Mutating a minibinder against Azospirillum dihydroneopterin aldolase

Target, dihydroneopterin aldolase from Azospirillum: MLDAILSAQCARGLTAAPGPSAIPAGLYELFLENVVLPCRIGVFDYERDAPQRVRIDLLLQVRQDGAQFSDDIGDVLSYDDLLSGLKRILMDEHTNLVEMLAEKIARMCLAHEQVQSARVSVAKLDIYDGVAVPGIRLERTRDQMPGQSPPASRRPLAMADRRI

Starting binder: MSEDEEREEARRRFSELWDLHVELRRDPGSSRERKLAVARAMFRAASYLPERRRLALAEYIVMVLPPDDARRAADAYVEANERARRRARRRR

The predicted pose of the binder on its target:
Amino acid sequence: MLDAILSAQCARGLTAAPGPSAIPAGLYELFLENVVLPCRIGVFDYERDAPQRVRIDLLLQVRQDGAQFSDDIGDVLSYDDLLSGLKRILMDEHTNLVEMLAEKIARMCLAHEQVQSARVSVAKLDIYDGVAVPGIRLERTRDQMPGQSPPASRRPLAMADRRI
Amino acid sequence: MSEDEEREEARRRFSELWDLHVELRRDPGSSRERKLAVARAMFRAASYLPERRRLALAEYIVMVLPPDDARRAADAYVEANERARRRARRRR
Repeated sequence: MLDAILSAQCARGLTAAPGPSAIPAGLYELFLENVVLPCRIGVFDYERDAPQRVRIDLLLQVRQDGAQFSDDIGDVLSYDDLLSGLKRILMDEHTNLVEMLAEKIARMCLAHEQVQSARVSVAKLDIYDGVAVPGIRLERTRDQMPGQSPPASRRPLAMADRRI
Repeated sequence: MSEDEEREEARRRFSELWDLHVELRRDPGSSRERKLAVARAMFRAASYLPERRRLALAEYIVMVLPPDDARRAADAYVEANERARRRARRRR
């Protein structure tokens, strides 16, 4: 009896989320959290009349190109480069959907060769007057980006374009 | 003109100003004075927007204009806030 109840709770995702991630060997995690920028985005006319605040959180897995870090800024990915890319995407480009905004941000992160995966969170802060904060979170890896295929090895069944 | 018609006209005006603002930002030959004038006009047209949206516009302007020009636009922001407050008082 008790085992069936616990199993049902586990099946409903009531067990702990995956534990703290172990960072794969040869990678490090780089994060940029609580980036709040104005962005004209949304689908409704009243959303698109003026900018609203958008919160971005990034968590990247980055290749470490040596056995140990050196005390040399050239060996690490620049937070300033990431922030500049975010500002360009949110403030200089036009995007209607938060899903596409998150995709653009992930592509920007992965354009840095050493970035192996990017987890991107995008939240609209001003749409519900503080009652709720809607958003999207997605993760992209270097092998999952559209148009980035592994070397041709006659993949029999792997190619599925997702329409959105 | 009714208040609803005035609000809709202000929305159309803001949208036109926004498009012009984006065009000026993309044009390396555009002048600081023209960018400032459009920013002021956007603030004036924004008086019909909710307060959170007027604030987001102000934060945006501070990030895209030189600091001195953003300060010079501040009078239009203050005026827009005062107009919005006067409208809210009349509706009570």

All structures and outcomes here are computed predictions rather than measurements, and real binding may differ.

1. Q: The starting binder has no reliable placement on the target, so its contacts are unknown. What follows from R to K at position 11, R to H at 26, L to N at 49 and R to I at 52? A: These mutations are predicted to destabilize the complex and are dropped. The placement remains uncertain, leaving no contacts to explain why.

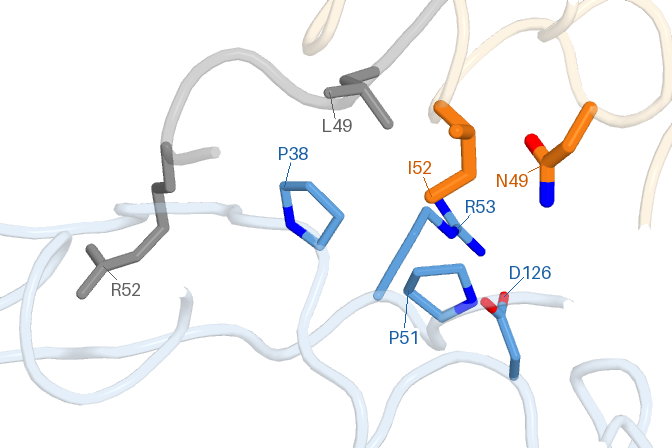
Binder mutations R to I at 52 and L to N at 49, overlaid, with old side chains gray, new ones orange, and target P38, P51, R53 and D126 blue. Only one of the repeated predictions is pictured each time, with dashes for its possible hydrogen bonds; the text counts only contacts that most of the models share.

2. Q: Binder E59, in helix 3, has no established contacts either. What does E to M at position 59 do? A: It is predicted to stabilize the complex greatly and gives the best design so far. The binder now has a definite placement, with M59 against target V36, P38 and R53. This largely nonpolar patch probably suits methionine better than a carboxylate.

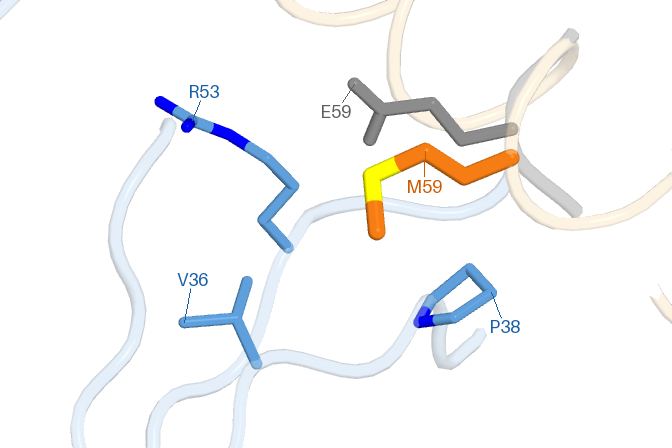
E to M at binder position 59, with target V36, P38 and R53.

3. Q: Binder R53, in helix 3, hydrogen-bonds to the backbone of target Y46, E47, A50 and P51 and rests against Q52. What about R to N at position 53? A: Destabilization is predicted, so arginine stays. N53 touches target A50 and keeps only the bond to P51, while binder Y60 loses contact with that proline. Asparagine seems too short to span the same stretch of backbone.

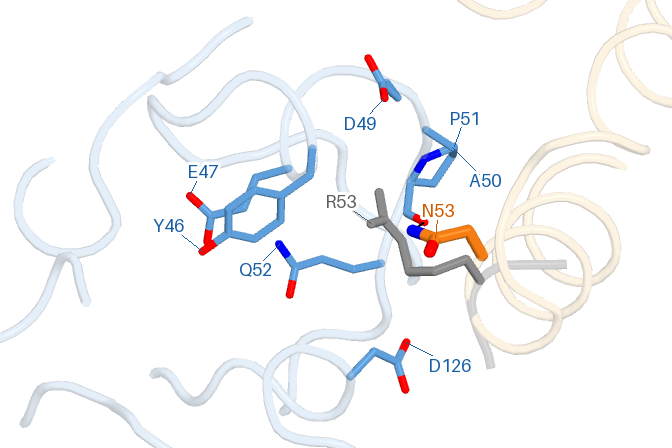
R to N at binder position 53, with target Y46, E47, A50, P51 and Q52.

4. Q: Binder E9 (helix 1) and F43 (helix 2) make no consistent target contact. In helix 3, R52 touches target D126, and M63 touches target L37, P38, K87 and M91. How does a candidate fare with E to A at position 9, F to L at 43, R to A at 52 and M to E at 63? A: The set is predicted to stabilize the complex and is carried forward. Binder A9 and L43 remain outside the interface, A52 still touches target D126, and E63 lies against target K87 and M91, forming a salt bridge with K87. That charge pair may help, but no mutation can be credited alone.

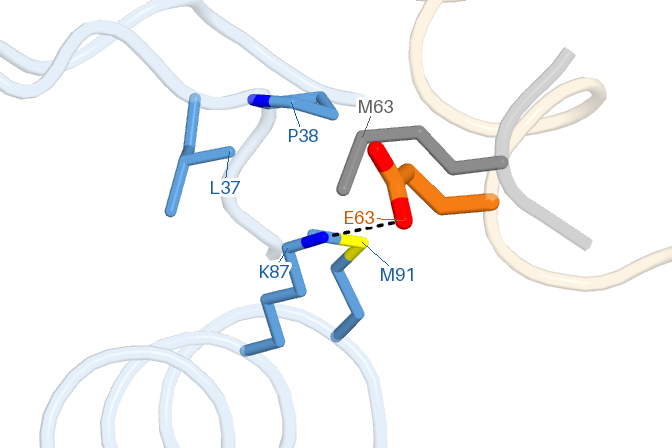
M to E at binder position 63, with target L37, P38, K87 and M91.

5. Q: In helix 3, binder L55 grazes target R53, L57 touches target P51, M59 covers target V36, L37, P38 and R53, and E63 pairs with target K87. What comes of L to R at position 55, L to V at 57, M to L at 59 and E to M at 63? A: The complex is predicted to be strongly destabilized, and the set is discarded. R55 puts positive charge near target R53, V57 hardly reaches target A50 and P51, and L59 keeps only target L37 and P38. M63 trades the salt bridge for nonpolar contacts, and binder R25 loses its hydrogen bond to the target M91 backbone. Any of these could contribute.

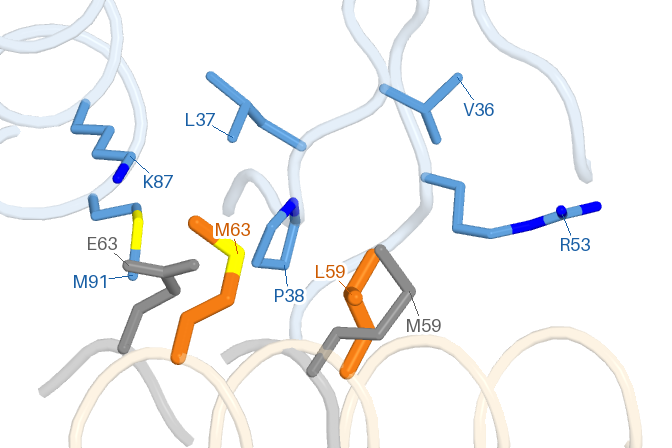
M to L at binder position 59 and E to M at 63, with target V36, L37, P38, R53, K87 and M91.

6. Q: Binder W18, in helix 1, lies against target R40, D49 and P51. What is the effect of W to K at position 18? A: The mutation is predicted to destabilize the complex and is not kept. K18 forms a salt bridge with target D49, but leaves P51 and sits near the positive R40. Binder R11 gains contact with target Y46, while binder R53 exchanges its bond to Y46 for a salt bridge with target E47. The new charge pairs apparently cannot replace the broad ring.

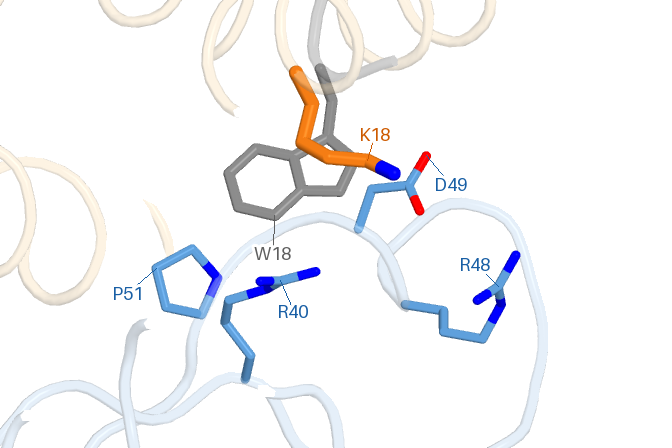
W to K at binder position 18, with target R40, R48, D49 and P51.

7. Q: Binder M59 covers target V36, L37, P38 and R53. What does M to L at position 59 do alone? A: A large destabilization is predicted, and methionine stays. L59 reaches only target P38 and R53. Hydrophobicity alone seems insufficient, and the longer, unbranched methionine probably fits these strands better.

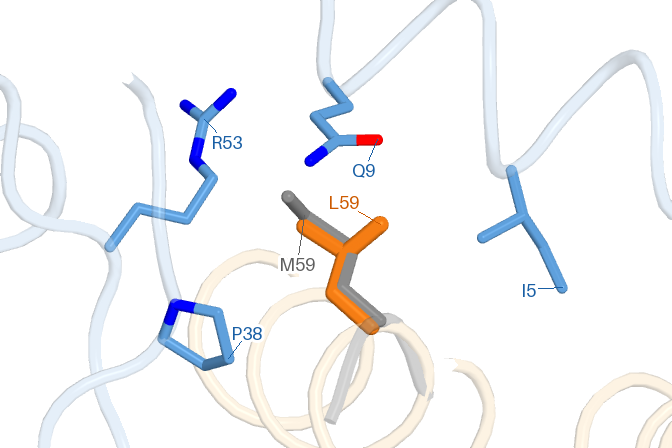
M to L at binder position 59, overlaid, with target I5, Q9, P38 and R53.

8. Q: Binder F14, in helix 1, rests on target loop residues D49 and A50. How does F to D at position 14 fare? A: It is predicted to destabilize the complex severely and is dropped. The binder can no longer be placed reliably. Losing the ring and bringing negative charge toward target D49 are plausible causes.

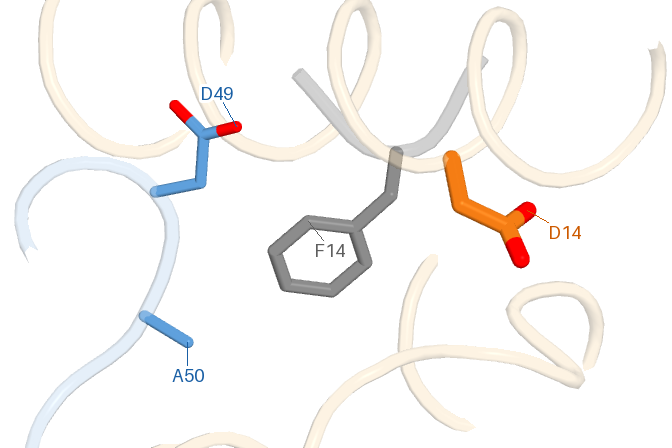
F to D at binder position 14, superimposed on the earlier placement, with target D49 and A50.

9. Q: With binder F14 still against target D49 and A50, what about F to E at position 14? A: This too is predicted to destabilize the complex strongly and is set aside. E14 only brushes target D49, suggesting that extra length compensates for neither the charge nor the missing ring.

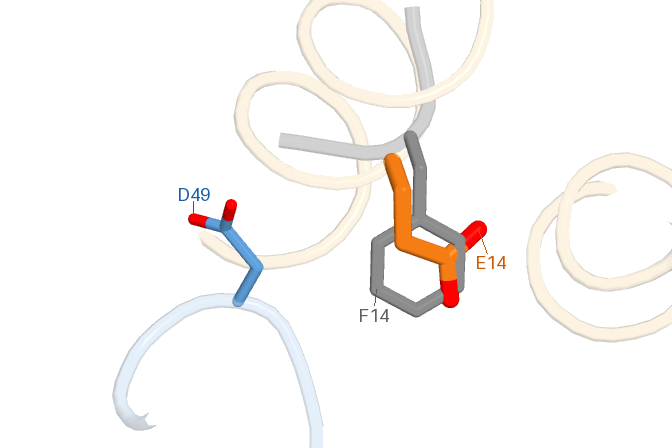
F to E at binder position 14, overlaid, with target D49.

10. Q: Starting from the same contacts, what does F to Y at position 14 do? A: Tyrosine is predicted to stabilize the complex and joins the best design so far. Y14 rests on target D49 and hydrogen-bonds to its backbone, although binder D19 now lies near that same acidic residue. The likely advantage is keeping a ring while adding a hydroxyl.

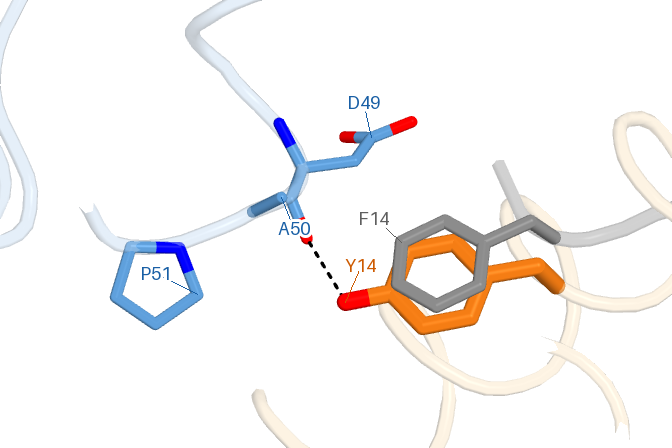
F to Y at binder position 14, with target D49, A50 and P51.

11. Q: Binder L57 sits against target P51. What happens with L to F at position 57? A: The prediction is a less stable complex, so leucine remains. F57 still touches target P51, and the contacts do not explain the difference.

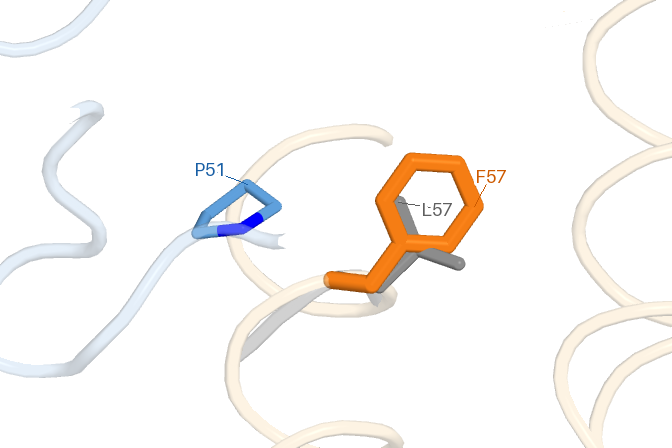
L to F at binder position 57, overlaid, with target P51.

12. Q: Binder L55 leans on target R53. What about L to I at position 55? A: Predicted stability is essentially unchanged, and leucine is retained. I55 only grazes target R53, which suggests that close contact here matters little.

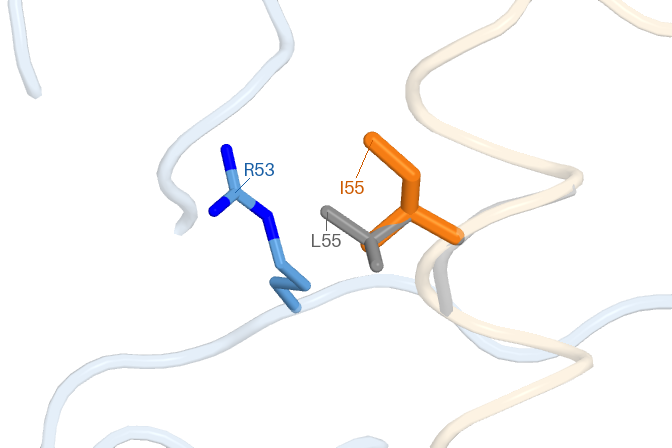
L to I at binder position 55, with target R53.

13. Q: Binder A52 touches target D126. What follows from A to I at position 52? A: The mutation is predicted to destabilize the complex greatly and is discarded. No dependable placement emerges. Arginine was accommodated here earlier, so the cause may be branching near the backbone, or nonpolar bulk beside an acid, rather than size alone.

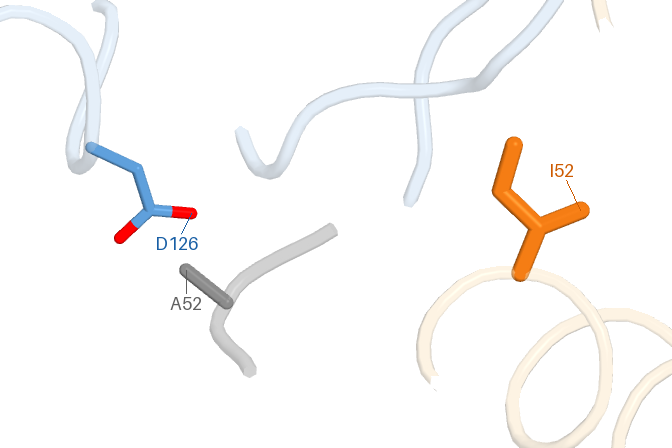
A to I at binder position 52, superimposed on the earlier placement, with target D126.

14. Q: Binder L57 contacts target P51. How does L to K at position 57 fare? A: Strong destabilization is predicted, and leucine stays. The binder's placement becomes uncertain. Taken with the phenylalanine candidate, this suggests that the proline prefers a medium-sized nonpolar partner.

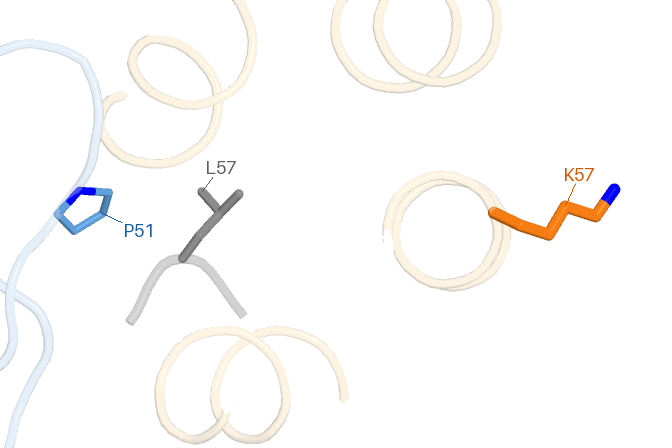
L to K at binder position 57, superimposed on the earlier placement, with target P51.

15. Q: Binder Y14 bonds to the target D49 backbone, and R25, in helix 1, pairs with target D92 and bonds to the M91 backbone. Binder R53 bonds to the backbone of target Y46, A50 and P51, while binder A56 sits against target P51 and Q52. What comes of Y to N at position 14, R to E at 25, R to Y at 53 and A to L at 56? A: Together they are predicted to destabilize the complex severely, and none is kept. The candidate has no reliable placement. Lost hydrogen bonds, charge reversal and crowding are possible causes that cannot be separated.

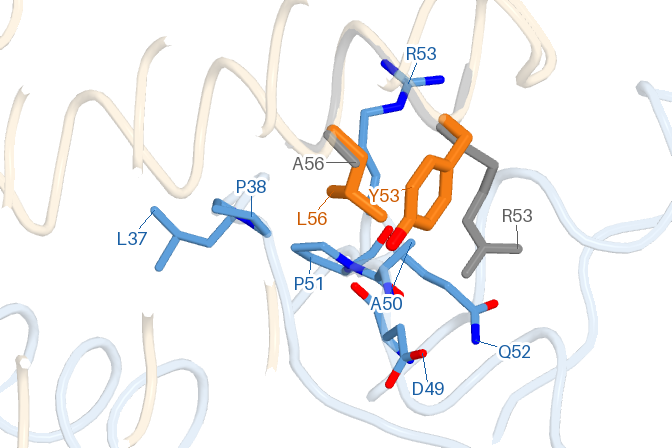
R to Y at binder position 53 and A to L at 56, superimposed on the earlier placement, with target residues including A50, P51 and Q52.

16. Q: Binder A56, in helix 3, lies against target P51 and Q52. What does A to R at position 56 do? A: It is predicted to destabilize the complex greatly, so alanine stays. The placement is again uncertain, perhaps because a large side chain prevents the helix from approaching closely.

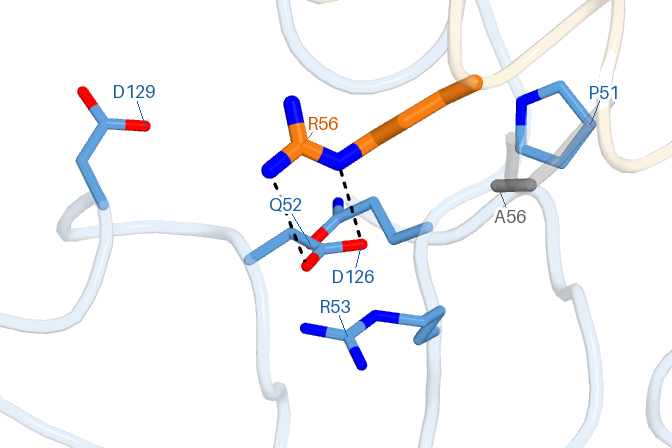
A to R at binder position 56, with target P51, Q52, R53, D126 and D129.

The best design overall is candidate 10, whose complex is predicted to be far more stable than the starting one. It carries E to A at position 9, F to Y at 14, F to L at 43, R to A at 52, E to M at 59 and M to E at 63.

Final binder: MSEDEEREAARRRYSELWDLHVELRRDPGSSRERKLAVARAMLRAASYLPEARRLALAMYIVEVLPPDDARRAADAYVEANERARRRARRRR

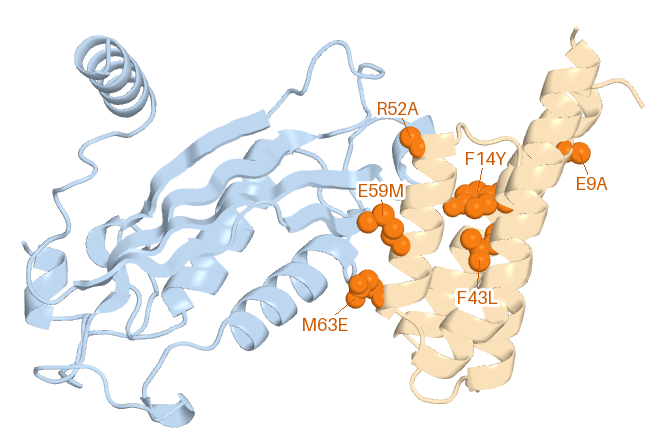
The final complex, with the target pale blue, the binder pale orange and side chains that differ from the start as orange spheres.

The predictions favor a binder whose helices 1 and 3 meet the target's D49 to P51 loop and neighboring strands. The clearest preferences are methionine at binder position 59, against target V36 to P38 and R53, and tyrosine at 14, bonding to the target D49 backbone. They also favor tryptophan at 18, arginine at 53 for backbone hydrogen bonds, leucine at 57 against target P51, and alanine at 52 and 56. Binder Y60 lies on target P38, R40, P51 and M91, and binder R25 and E63 pair with target D92 and K87 respectively, though none of these is tested alone.

In the binder, the predictions argue against acids at 14, lysine at 18, isoleucine at 52, a short side chain at 53, bulk at 56, lysine or phenylalanine at 57, and leucine or glutamate at 59.